Side-chain substitutions in a minibinder for ribosome-binding factor A

This site on ribosome-binding factor A from Hyphomicrobiales mixes charged helices with strands and loops bearing exposed nonpolar groups. A binder must cover those groups while finding partners for the polar ones it shields from water. All structures here are computed, and each outcome comes from a model's assessment of the interface rather than from measurement.

Target sequence: MSRQHHNGGEPSQRMLRVAELVRQVMSELLARGDINDPILTSHVISVPQVRMSPDLKLATIYVMPLGGKDVKEVVQALESHKKYLRGEISQKINMKFAPEIRFRADEAFQQGARIDEILNSDKVKRDTAQPDDEADPSA

Starting binder: LEELKKIKVSKKERKELEKIRDKLVKLIVKIESIPFYIRYILEELAKQGGESSKKYKAYKSKFQPFQEILAPVQLANYIVRILLQ

This is the structural model for those sequences.
């Protein structure tokens, strides 16, 4: 792993380049909706961050569904398709080996959404005060 | 949304929607690259001057607006996907 001087040079730049390539592939796959999974096709899923291990053998793919709902279900669905997704990533990234992948909720992106949530809390309260009872039909 | 699933599209309309979907997908991927790099910059700034520094706070505030820009594009794309199903 990158050690004390985390970003002293080339390894972090290489990790950043590969991470962006992985992010682009994942973002495209999710935006196209080509994965045959009702959870993945029924959610709008952002891929704001990917982090590569220093040896480039592990990609941690951070995701967040719009609205922050069903985060665990989305992550679990992505994990259930990891072999397919790894294959797609490997095909589009010209590397000797496909990196192993894992999916995590984007906690920092959710933190940014909390700032947005605070700014929109007056709007959300006005909106939810009027329509949220409708959105809670005992189902 | 359920009403969207009931809409039938012609073969010509399907081709146009597929073109729109392709453009929206490319746009989503590009828009998302911006917060990706801003996050990297934030990490570097936090190491240098901490999360309370003026530079850090300035870049963090830029992260928020991209979330607001991204959502409408993603929702438009989602609608197109429903129509294409």
């Amino acid at each position: 792993m990158s050690r004390q001087h985390h970003n002293g040079g080339e390894p972090s730049q290489r990790m950043l380049r590969v991470a962006e390539l992985v992010r682009q592939v994942m973002s495209e796959l999710l935006a196209r909706g080509d994965i045959n999974d009702p959870i993945l096709t029924s959610h709008v899923i952002s891929v704001p961050q990917v982090r590569m291990s220093p040896d480039l053998k592990l990609a941690t793919i951070y995701v967040m569904p719009l609205g922050g709902k069903d985060v665990k279900e989305v992550v679990q669905a992505l994990e259930s398709h990891k072999k397919y997704l790894r294959g797609e990533i490997s095909q589009k990234i010209n590397m000797k080996f496909a990196p192993e992948i894992r999916f995590r909720a984007d906690e920092a992106f959710q933190q940014g959404a909390r700032i947005d949530e605070i700014l929109n809390s007056d709007k959300v309260k006005r909106d939810t005060a009027q329509p949220d009872d409708e959105a809670d039909p005992s189902a | 949304l359920e009403e969207l699933k009931k809409i039938k599209v012609s073969k010509k309309e399907r081709k146009e929607l597929e073109k729109i979907r392709d453009k929206l997908v490319k746009l989503i991927v590009k828009i998302e690259s911006i917060p990706f790099y801003i996050r990297y910059i934030l990490e570097e700034l936090a190491k240098q001057g901490g999360e309370s520094s003026k530079k850090y706070k300035a870049y963090k505030s830029k992260f928020q607006p991209f979330q607001e820009i991204l959502a409408p594009v993603q929702l438009a794309n989602y609608i197109v996907r429903i129509l294409l199903q």

Each trial is compared with the template, the best design so far. Substituted residues always belong to the binder, and the residues they touch belong to the target.

Trial 1. What follows from alanine in place of Pro65, isoleucine in place of Glu68 and valine in place of Ala71, all in helix 3? Only Ala71 reaches the target, grazing Leu66. Result: The set is predicted to be beneficial and becomes the template. Val71 rests against target Leu66, while the other two make no lasting contact. Added nonpolar contact may help, as may removing a proline from the helix.

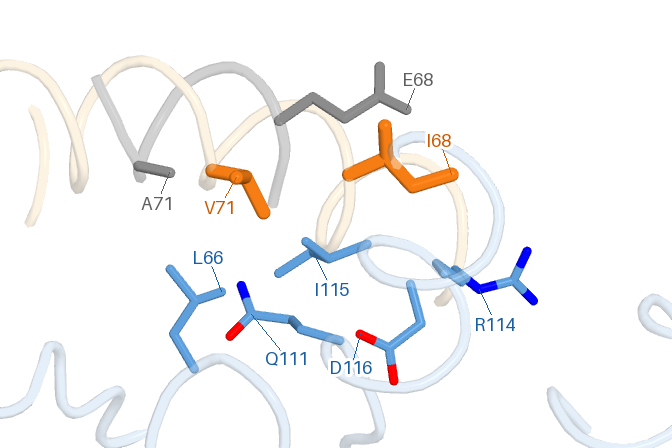
Valine in place of Ala71 and isoleucine in place of Glu68 are shown with target Leu66, Arg114 and Ile115, with old side chains gray, new ones orange and target residues blue. In every panel, a dashed line is a polar contact in that particular model; the text follows the consensus of the predictions, so the two can differ.

Trial 2. How does the binder fare with aspartate in place of Ser33, tyrosine in place of both Phe63 and Gln67, and valine in place of Leu75? Ser33, in helix 2, brushes target Glu20 and Arg23; Phe63 and Gln67 meet Phe109, and Leu75 meets Leu66. Result: The change is predicted to be neutral, so the template stays. Asp33 pairs with target Arg23 but sits near the like-charged Glu20. Tyr63 keeps Phe109, while Tyr67 and Val75 make only glancing contacts. Gains and losses may cancel.

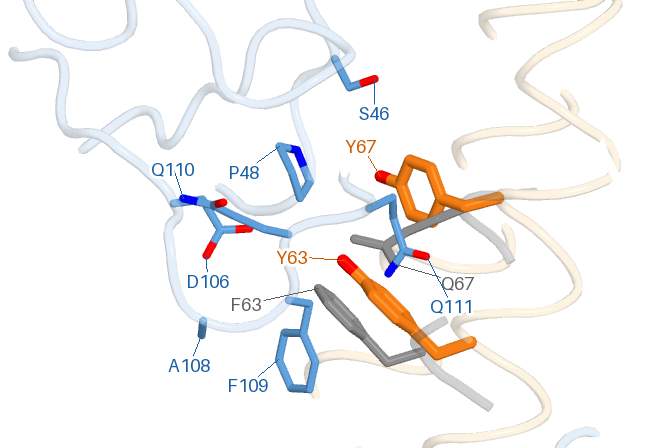
Tyrosine in place of Gln67 and Phe63 is shown with target Ser46, Pro48 and Phe109.

Trial 3. What about asparagine in place of Asp22, tryptophan in place of Phe36 and leucine in place of Tyr37, in helix 2? Asp22 forms a salt bridge with target Arg32, and both rings lie against the helix bearing Leu16 and Glu20. Result: These substitutions are predicted to be deleterious. The binder shifts, Asn22 offers only a hydrogen bond, Trp36 leaves target Ala19 and Glu20, and Leu37 loses contact. Poorer shape and charge matching could both contribute.

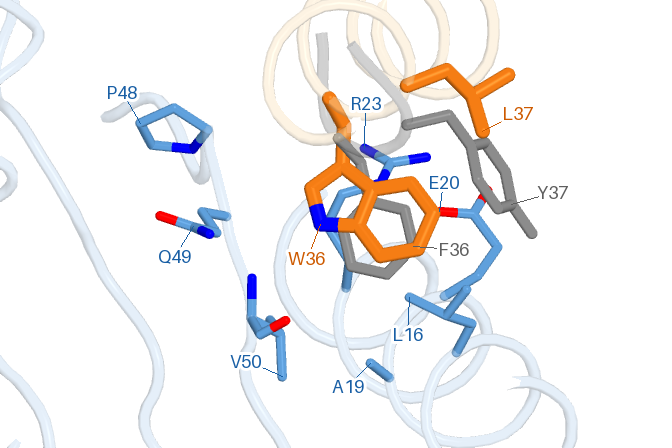
Tryptophan in place of Phe36 and leucine in place of Tyr37 appear with target Leu16, Glu20 and Arg23.

Trial 4. What comes of isoleucine in place of Arg21, leucine in place of Arg39 and phenylalanine in place of Gln67? Arg21 lies against the target's like-charged Arg32, Arg39 pairs with Asp106, and Gln67 touches Phe109. Result: The prediction is strongly deleterious. Ile21 and Leu39 scarcely reach the target, and Phe67 moves to its Pro48 and Met64. Losing the salt bridge plausibly outweighs any relief from repulsion.

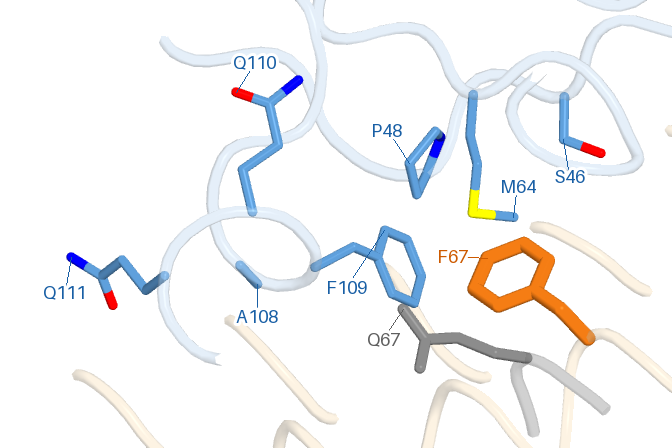
Phenylalanine in place of Gln67 is shown with target Pro48, Met64 and Phe109.

Trial 5. How does helix 2 respond to leucine in place of Val25, phenylalanine in place of Ile28, serine in place of Val29 and proline in place of Glu32? The first three line the target helix around Ser27 and Ala31; Glu32 bonds to Arg23, Ser27 and the Val47 backbone. Result: The combination is predicted to be severely deleterious. The model cannot place the binder reliably. Proline removes the carboxylate and may distort the helix, though no substitution is isolated.

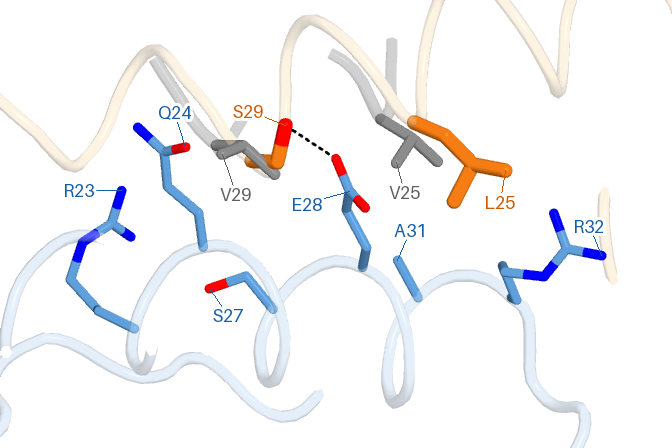
Serine in place of Val29 and leucine in place of Val25 appear with target Gln24, Glu28 and Ala31.

Trial 6. What is the effect of leucine in place of Pro35, glutamine in place of Tyr40, glycine in place of Ser52 and phenylalanine in place of Tyr78? Pro35 and the loop residue Ser52 have no steady partners. Tyr40 touches target Leu16 and bonds to the Val50 backbone; Tyr78 covers Ser42 and Val44, bonding to the Ser42 backbone. Result: Predicted to be beneficial, this variant becomes the template. Leu35 reaches target Phe109, Gln40 hydrogen-bonds to Gln49, and Phe78 keeps its neighbours without the hydroxyl. Replacing proline may also steady helix 2, but the credit cannot be divided.

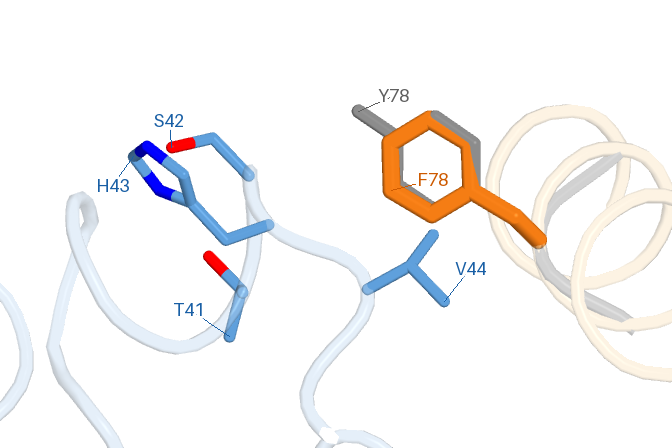
Phenylalanine in place of Tyr78 is shown with target Ser42 and Val44.

Trial 7. What happens with lysine in place of Arg21, proline in place of Val29, alanine in place of Glu43 and serine in place of Gln74? Arg21 is near target Arg32, Val29 meets Gln24, Ser27 and Glu28, Glu43 pairs with Arg51, and Gln74 touches Val44 and bonds to Ser46. Result: A deleterious effect is predicted. Lys21 bonds to the backbone of target Arg32, but the Arg51, Ser46 and Glu28 interactions vanish from the other positions. The shorter side chains probably give up too much.

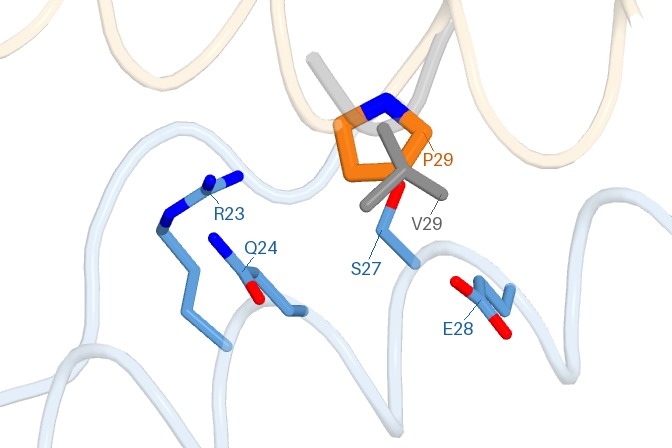
Proline in place of Val29 appears with target Arg23, Gln24, Ser27 and Glu28.

Trial 8. What follows from asparagine in place of Glu32, isoleucine in place of Phe36 and leucine in place of Phe63? Glu32 and Phe36 both engage target Arg23, and Phe63 touches Phe109. Result: The set is predicted to be strongly deleterious. The binder moves, Asn32 hydrogen-bonds to target Arg23 and Ser27 without a salt bridge, Ile36 slides toward Leu21, and Leu63 loses contact. The original charge and rings may hold the binder in register.

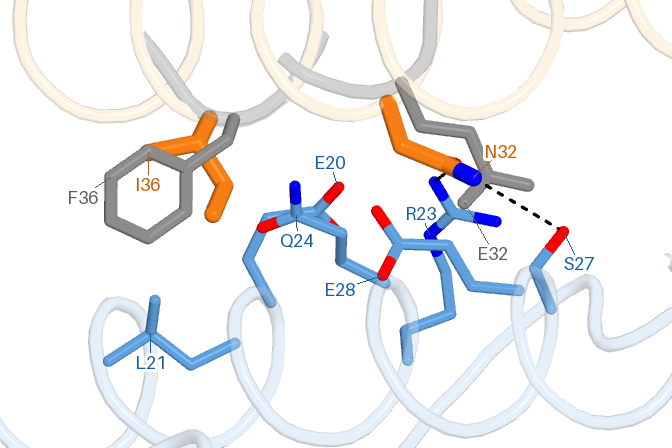
Asparagine in place of Glu32 and isoleucine in place of Phe36 appear with target Leu21, Arg23 and Ser27, the template overlaid on the new pose.

Trial 9. What about asparagine in place of Ser10, histidine in place of Gln40 and serine in place of Gly52? Only Gln40 contacts the target, at Leu16 and Gln49. Result: The outcome is predicted to be neutral, and the template stays. His40 keeps target Leu16 but drops the hydrogen bond, which therefore seems dispensable. Both loop positions remain out of contact.

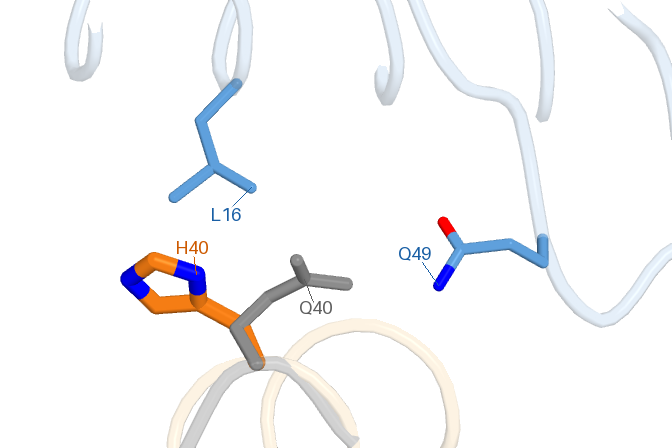
Histidine in place of Gln40 is shown with target Leu16 and Gln49.

Trial 10. How does the binder fare with leucine in place of Val25, lysine in place of Glu32, threonine in place of Leu35 and leucine in place of Tyr37? Their main target partners are, respectively, Ala31, Arg23, Phe109 and Glu20. Result: The prediction is severely deleterious. No dependable placement emerges. A positive charge facing target Arg23 is a likely cause, though the other substitutions may contribute.

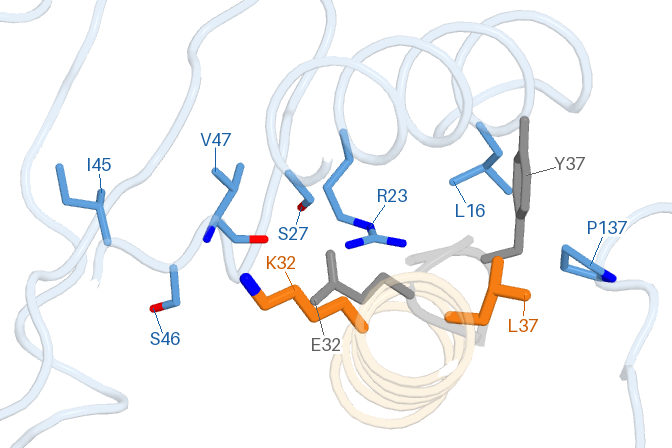
Lysine in place of Glu32 and leucine in place of Tyr37 appear with target Leu16, Arg23 and Ser27.

Trial 11. What comes of asparagine in place of Leu35, glutamate in place of Ile68 and threonine in place of Val71? Leu35 touches target Phe109, Val71 touches Leu66, and Ile68 has no steady partner. Result: This polar set is predicted to be neutral and is not kept. Thr71, shaped like valine, still meets target Leu66, while Asn35 and Glu68 make no lasting contact. Leucine's contact with Phe109 thus appears optional.

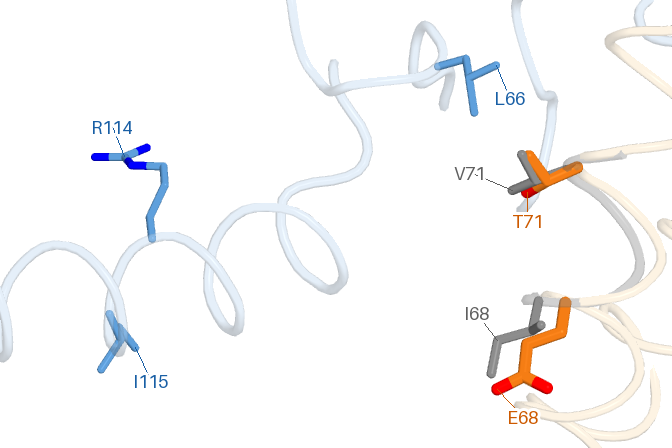
Threonine in place of Val71 and glutamate in place of Ile68 appear with target Leu66, Arg114 and Ile115.

Trial 12. What is the effect of arginine in place of Val25 and leucine in place of both Gln74 and Arg81? Val25 touches target Glu28, Ala31 and Arg32. In helix 3, Gln74 bonds to target Ser46, and Arg81 to the backbones of Leu30 and Thr41. Result: Together they are predicted to be deleterious. Arg25 brings a like charge beside target Arg32, and the leucines keep contact but cannot hydrogen-bond. Either could explain the decline.

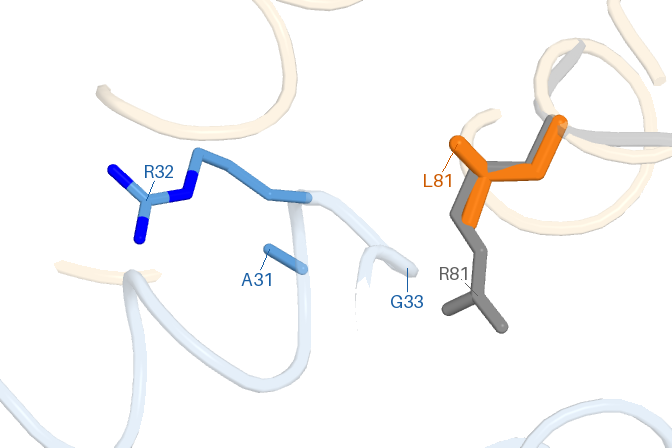
Leucine in place of Arg81 appears with target Ala31, Arg32 and Gly33, the template overlaid on the new pose.

Trial 13. What happens with isoleucine in place of Val29, asparagine in place of Tyr37 and tyrosine in place of Arg39? Val29 sits over target Ser27, Tyr37 touches Glu20, and Arg39 meets Gln49 and Asp106. Result: The variant is predicted to be deleterious. Ile29 leaves target Ser27, Asn37 loses contact, and Tyr39 only skims Gln49 and Arg51. The missing Asp106 salt bridge is again a suspect.

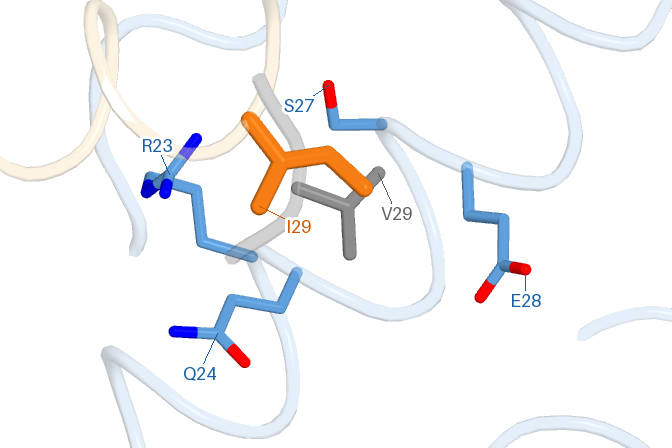
Isoleucine in place of Val29 is shown with target Gln24, Ser27 and Glu28.

Trial 14. What about valine in place of Ile28, proline in place of Leu75 and leucine in place of Arg81? Ile28 touches target Ala31, Leu75 touches Leu66, and Arg81 bonds to the target backbone. Result: The predicted effect is deleterious. Val28 hardly reaches its partner, and Leu81 forms no hydrogen bonds. Pro75 keeps target Leu66 but may bend helix 3, since the binder's Val71 loses that contact.

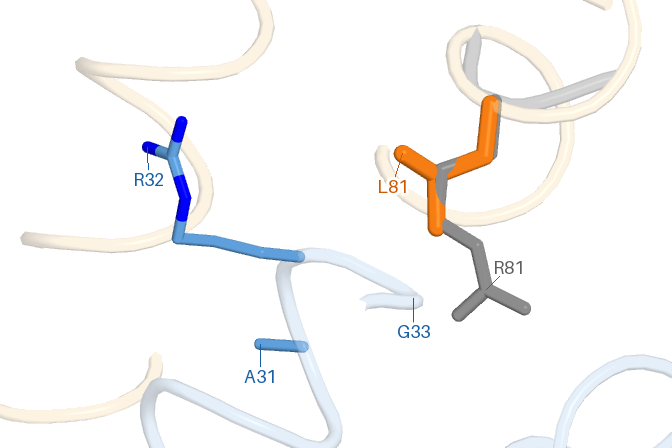
Leucine in place of Arg81 appears with target Ala31, Arg32 and Gly33, the template superimposed on the new pose.

Trial 15. What follows from phenylalanine in place of both Glu32 and Gln67, asparagine in place of Phe36 and leucine in place of Arg81? Glu32 and Phe36 engage target Arg23, while Gln67 and Arg81 bond to the target backbone. Result: This is predicted to be strongly deleterious. The binder repositions, Phe32 lies against target Ser46 and Pro48, and Asn36 makes little contact. Phe67 and Leu81 still touch the target, but nonpolar contact apparently cannot replace the lost polar bonds.

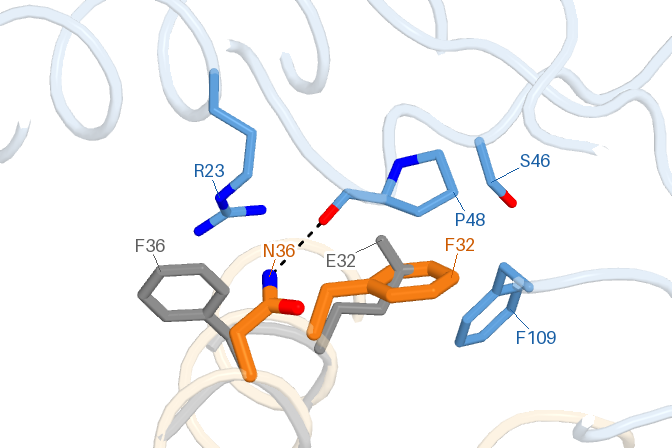
Phenylalanine in place of Glu32 and asparagine in place of Phe36 appear with target Arg23, Ser46 and Pro48, the template overlaid on the new pose.

Trial 16. What comes of tryptophan in place of Arg39, isoleucine in place of Glu43, serine in place of Gln67 and methionine in place of Phe78? The first two pair with target Asp106 and Arg51; Gln67 meets Phe109, and Phe78 covers Ser42 and Val44. Result: The set is predicted to be deleterious. In a shifted pose, Trp39 finds target Phe109 and Gly112, and Met78 adds His43, while Ile43 and Ser67 disengage. The new contacts probably fail to repay the lost salt bridges.

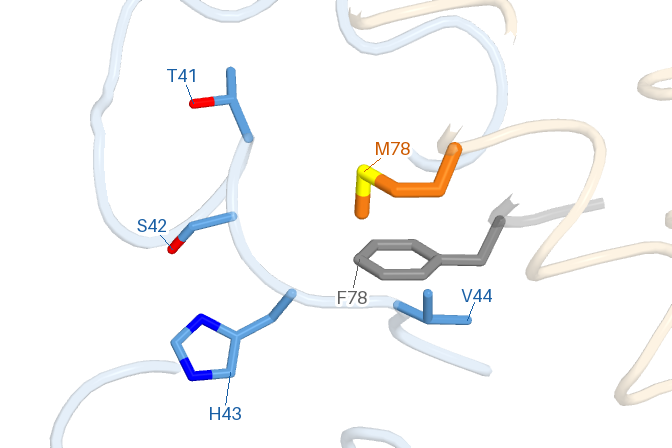
Methionine in place of Phe78 is shown with target Ser42, His43 and Val44.

Trial 17. How does the binder fare with histidine in place of Ile28, valine in place of Leu35 and glutamate in place of Arg81? Ile28 touches target Ala31, Leu35 touches Phe109, and Arg81 bonds to the Leu30 and Thr41 backbones. Result: A strongly deleterious change is predicted. His28 only grazes the target, and Val35 loses contact. Glu81 stays against target Arg32, but a carboxylate cannot donate hydrogen bonds to backbone carbonyls and may repel them.

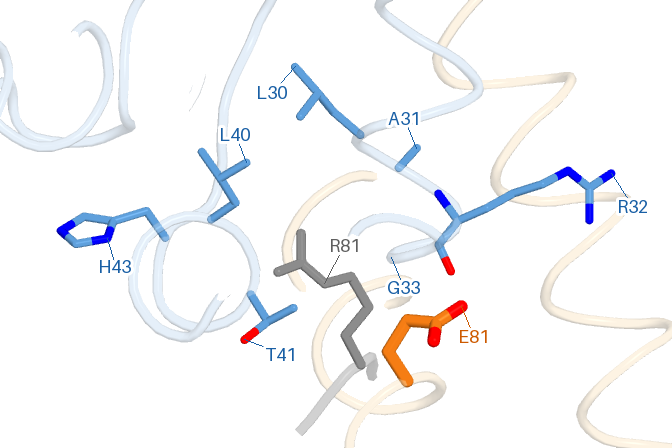
Glutamate in place of Arg81 appears with target Leu30, Arg32 and Thr41.

Trial 18. What about methionine in place of Leu1, leucine in place of Phe78 and lysine in place of Arg81? Leu1 has no steady partner, Phe78 covers target Ser42 and Val44, and Arg81 donates hydrogen bonds to the target backbone. Result: The substitutions are predicted to be neutral, leaving the template unchanged. Met1 stays out of contact, Leu78 keeps target Val44, and Lys81 bonds to the Ala31 backbone. A positively charged donor seems sufficient at position 81.

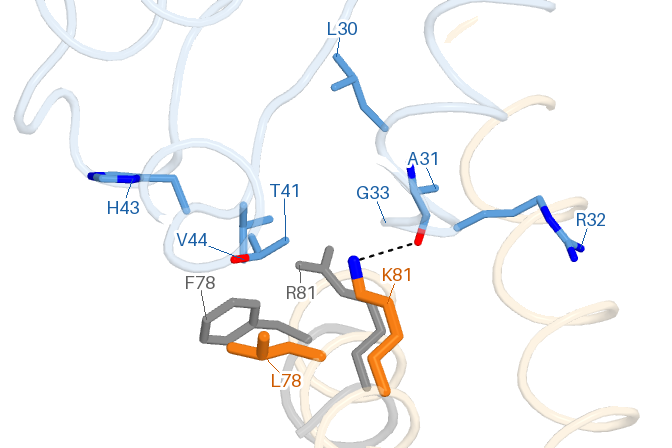
Lysine in place of Arg81 and leucine in place of Phe78 appear with target Ala31 and Val44.

Trial 19. What happens with threonine in place of Ser33, arginine in place of Leu35 and glycine in place of Phe36? Ser33 bonds to target Glu20 and Arg23, Leu35 touches Phe109, and Phe36 spans Leu16, Ala19, Glu20, Arg23 and Gln49. Result: The prediction is deleterious. Thr33 adds a bond to target Gln24, but Arg35 and Gly36 make no steady contact. Removing the ring is the likeliest cause, as position 35 tolerates lost contact in trial 11.

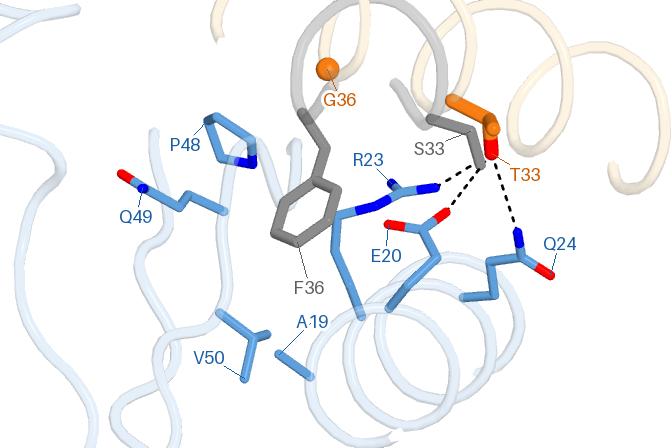
Glycine in place of Phe36 and threonine in place of Ser33 appear with target Ala19, Glu20, Arg23 and Gln24.

The best design overall carries the substitutions of trials 1 and 6. It is predicted to be much better than the starting binder, with a confidently modelled interface.

Final binder: LEELKKIKVSKKERKELEKIRDKLVKLIVKIESILFYIRQILEELAKQGGEGSKKYKAYKSKFQAFQIILVPVQLANFIVRILLQ

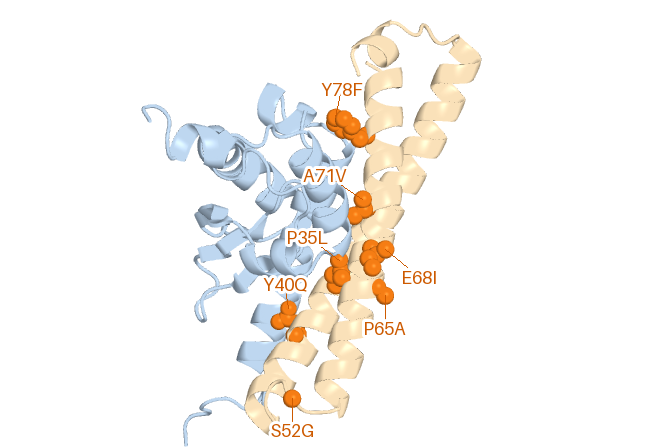
The whole final complex is shown with the target pale blue, the binder pale orange and side chains that differ from the start as orange spheres.

Because substitutions come in groups, the lessons for single positions are inferences. On binder helix 2, the predictions favor glutamate at 32 for target Arg23, Ser27 and the Val47 backbone, and phenylalanine at 36 against the helix bearing Leu16 and Ala19. They favor the branched Val25, Ile28 and Val29 along the target helix, Tyr37 beside target Glu20, and Asp22, Arg39 and Glu43 opposite the target's Arg32, Asp106 and Arg51.

On helix 3, they favor an aromatic ring at 63 for target Phe109, a branched side chain at 71 for Leu66, glutamine at 74 for Ser46, a nonpolar residue at 78 for Val44, and arginine or lysine at 81 for the target backbone. Binder positions 35, 40 and 68 appear more forgiving. The predictions disfavor proline within these helices, reversed charges at 32 or 81, and trading salt bridges or backbone hydrogen bonds for nonpolar bulk.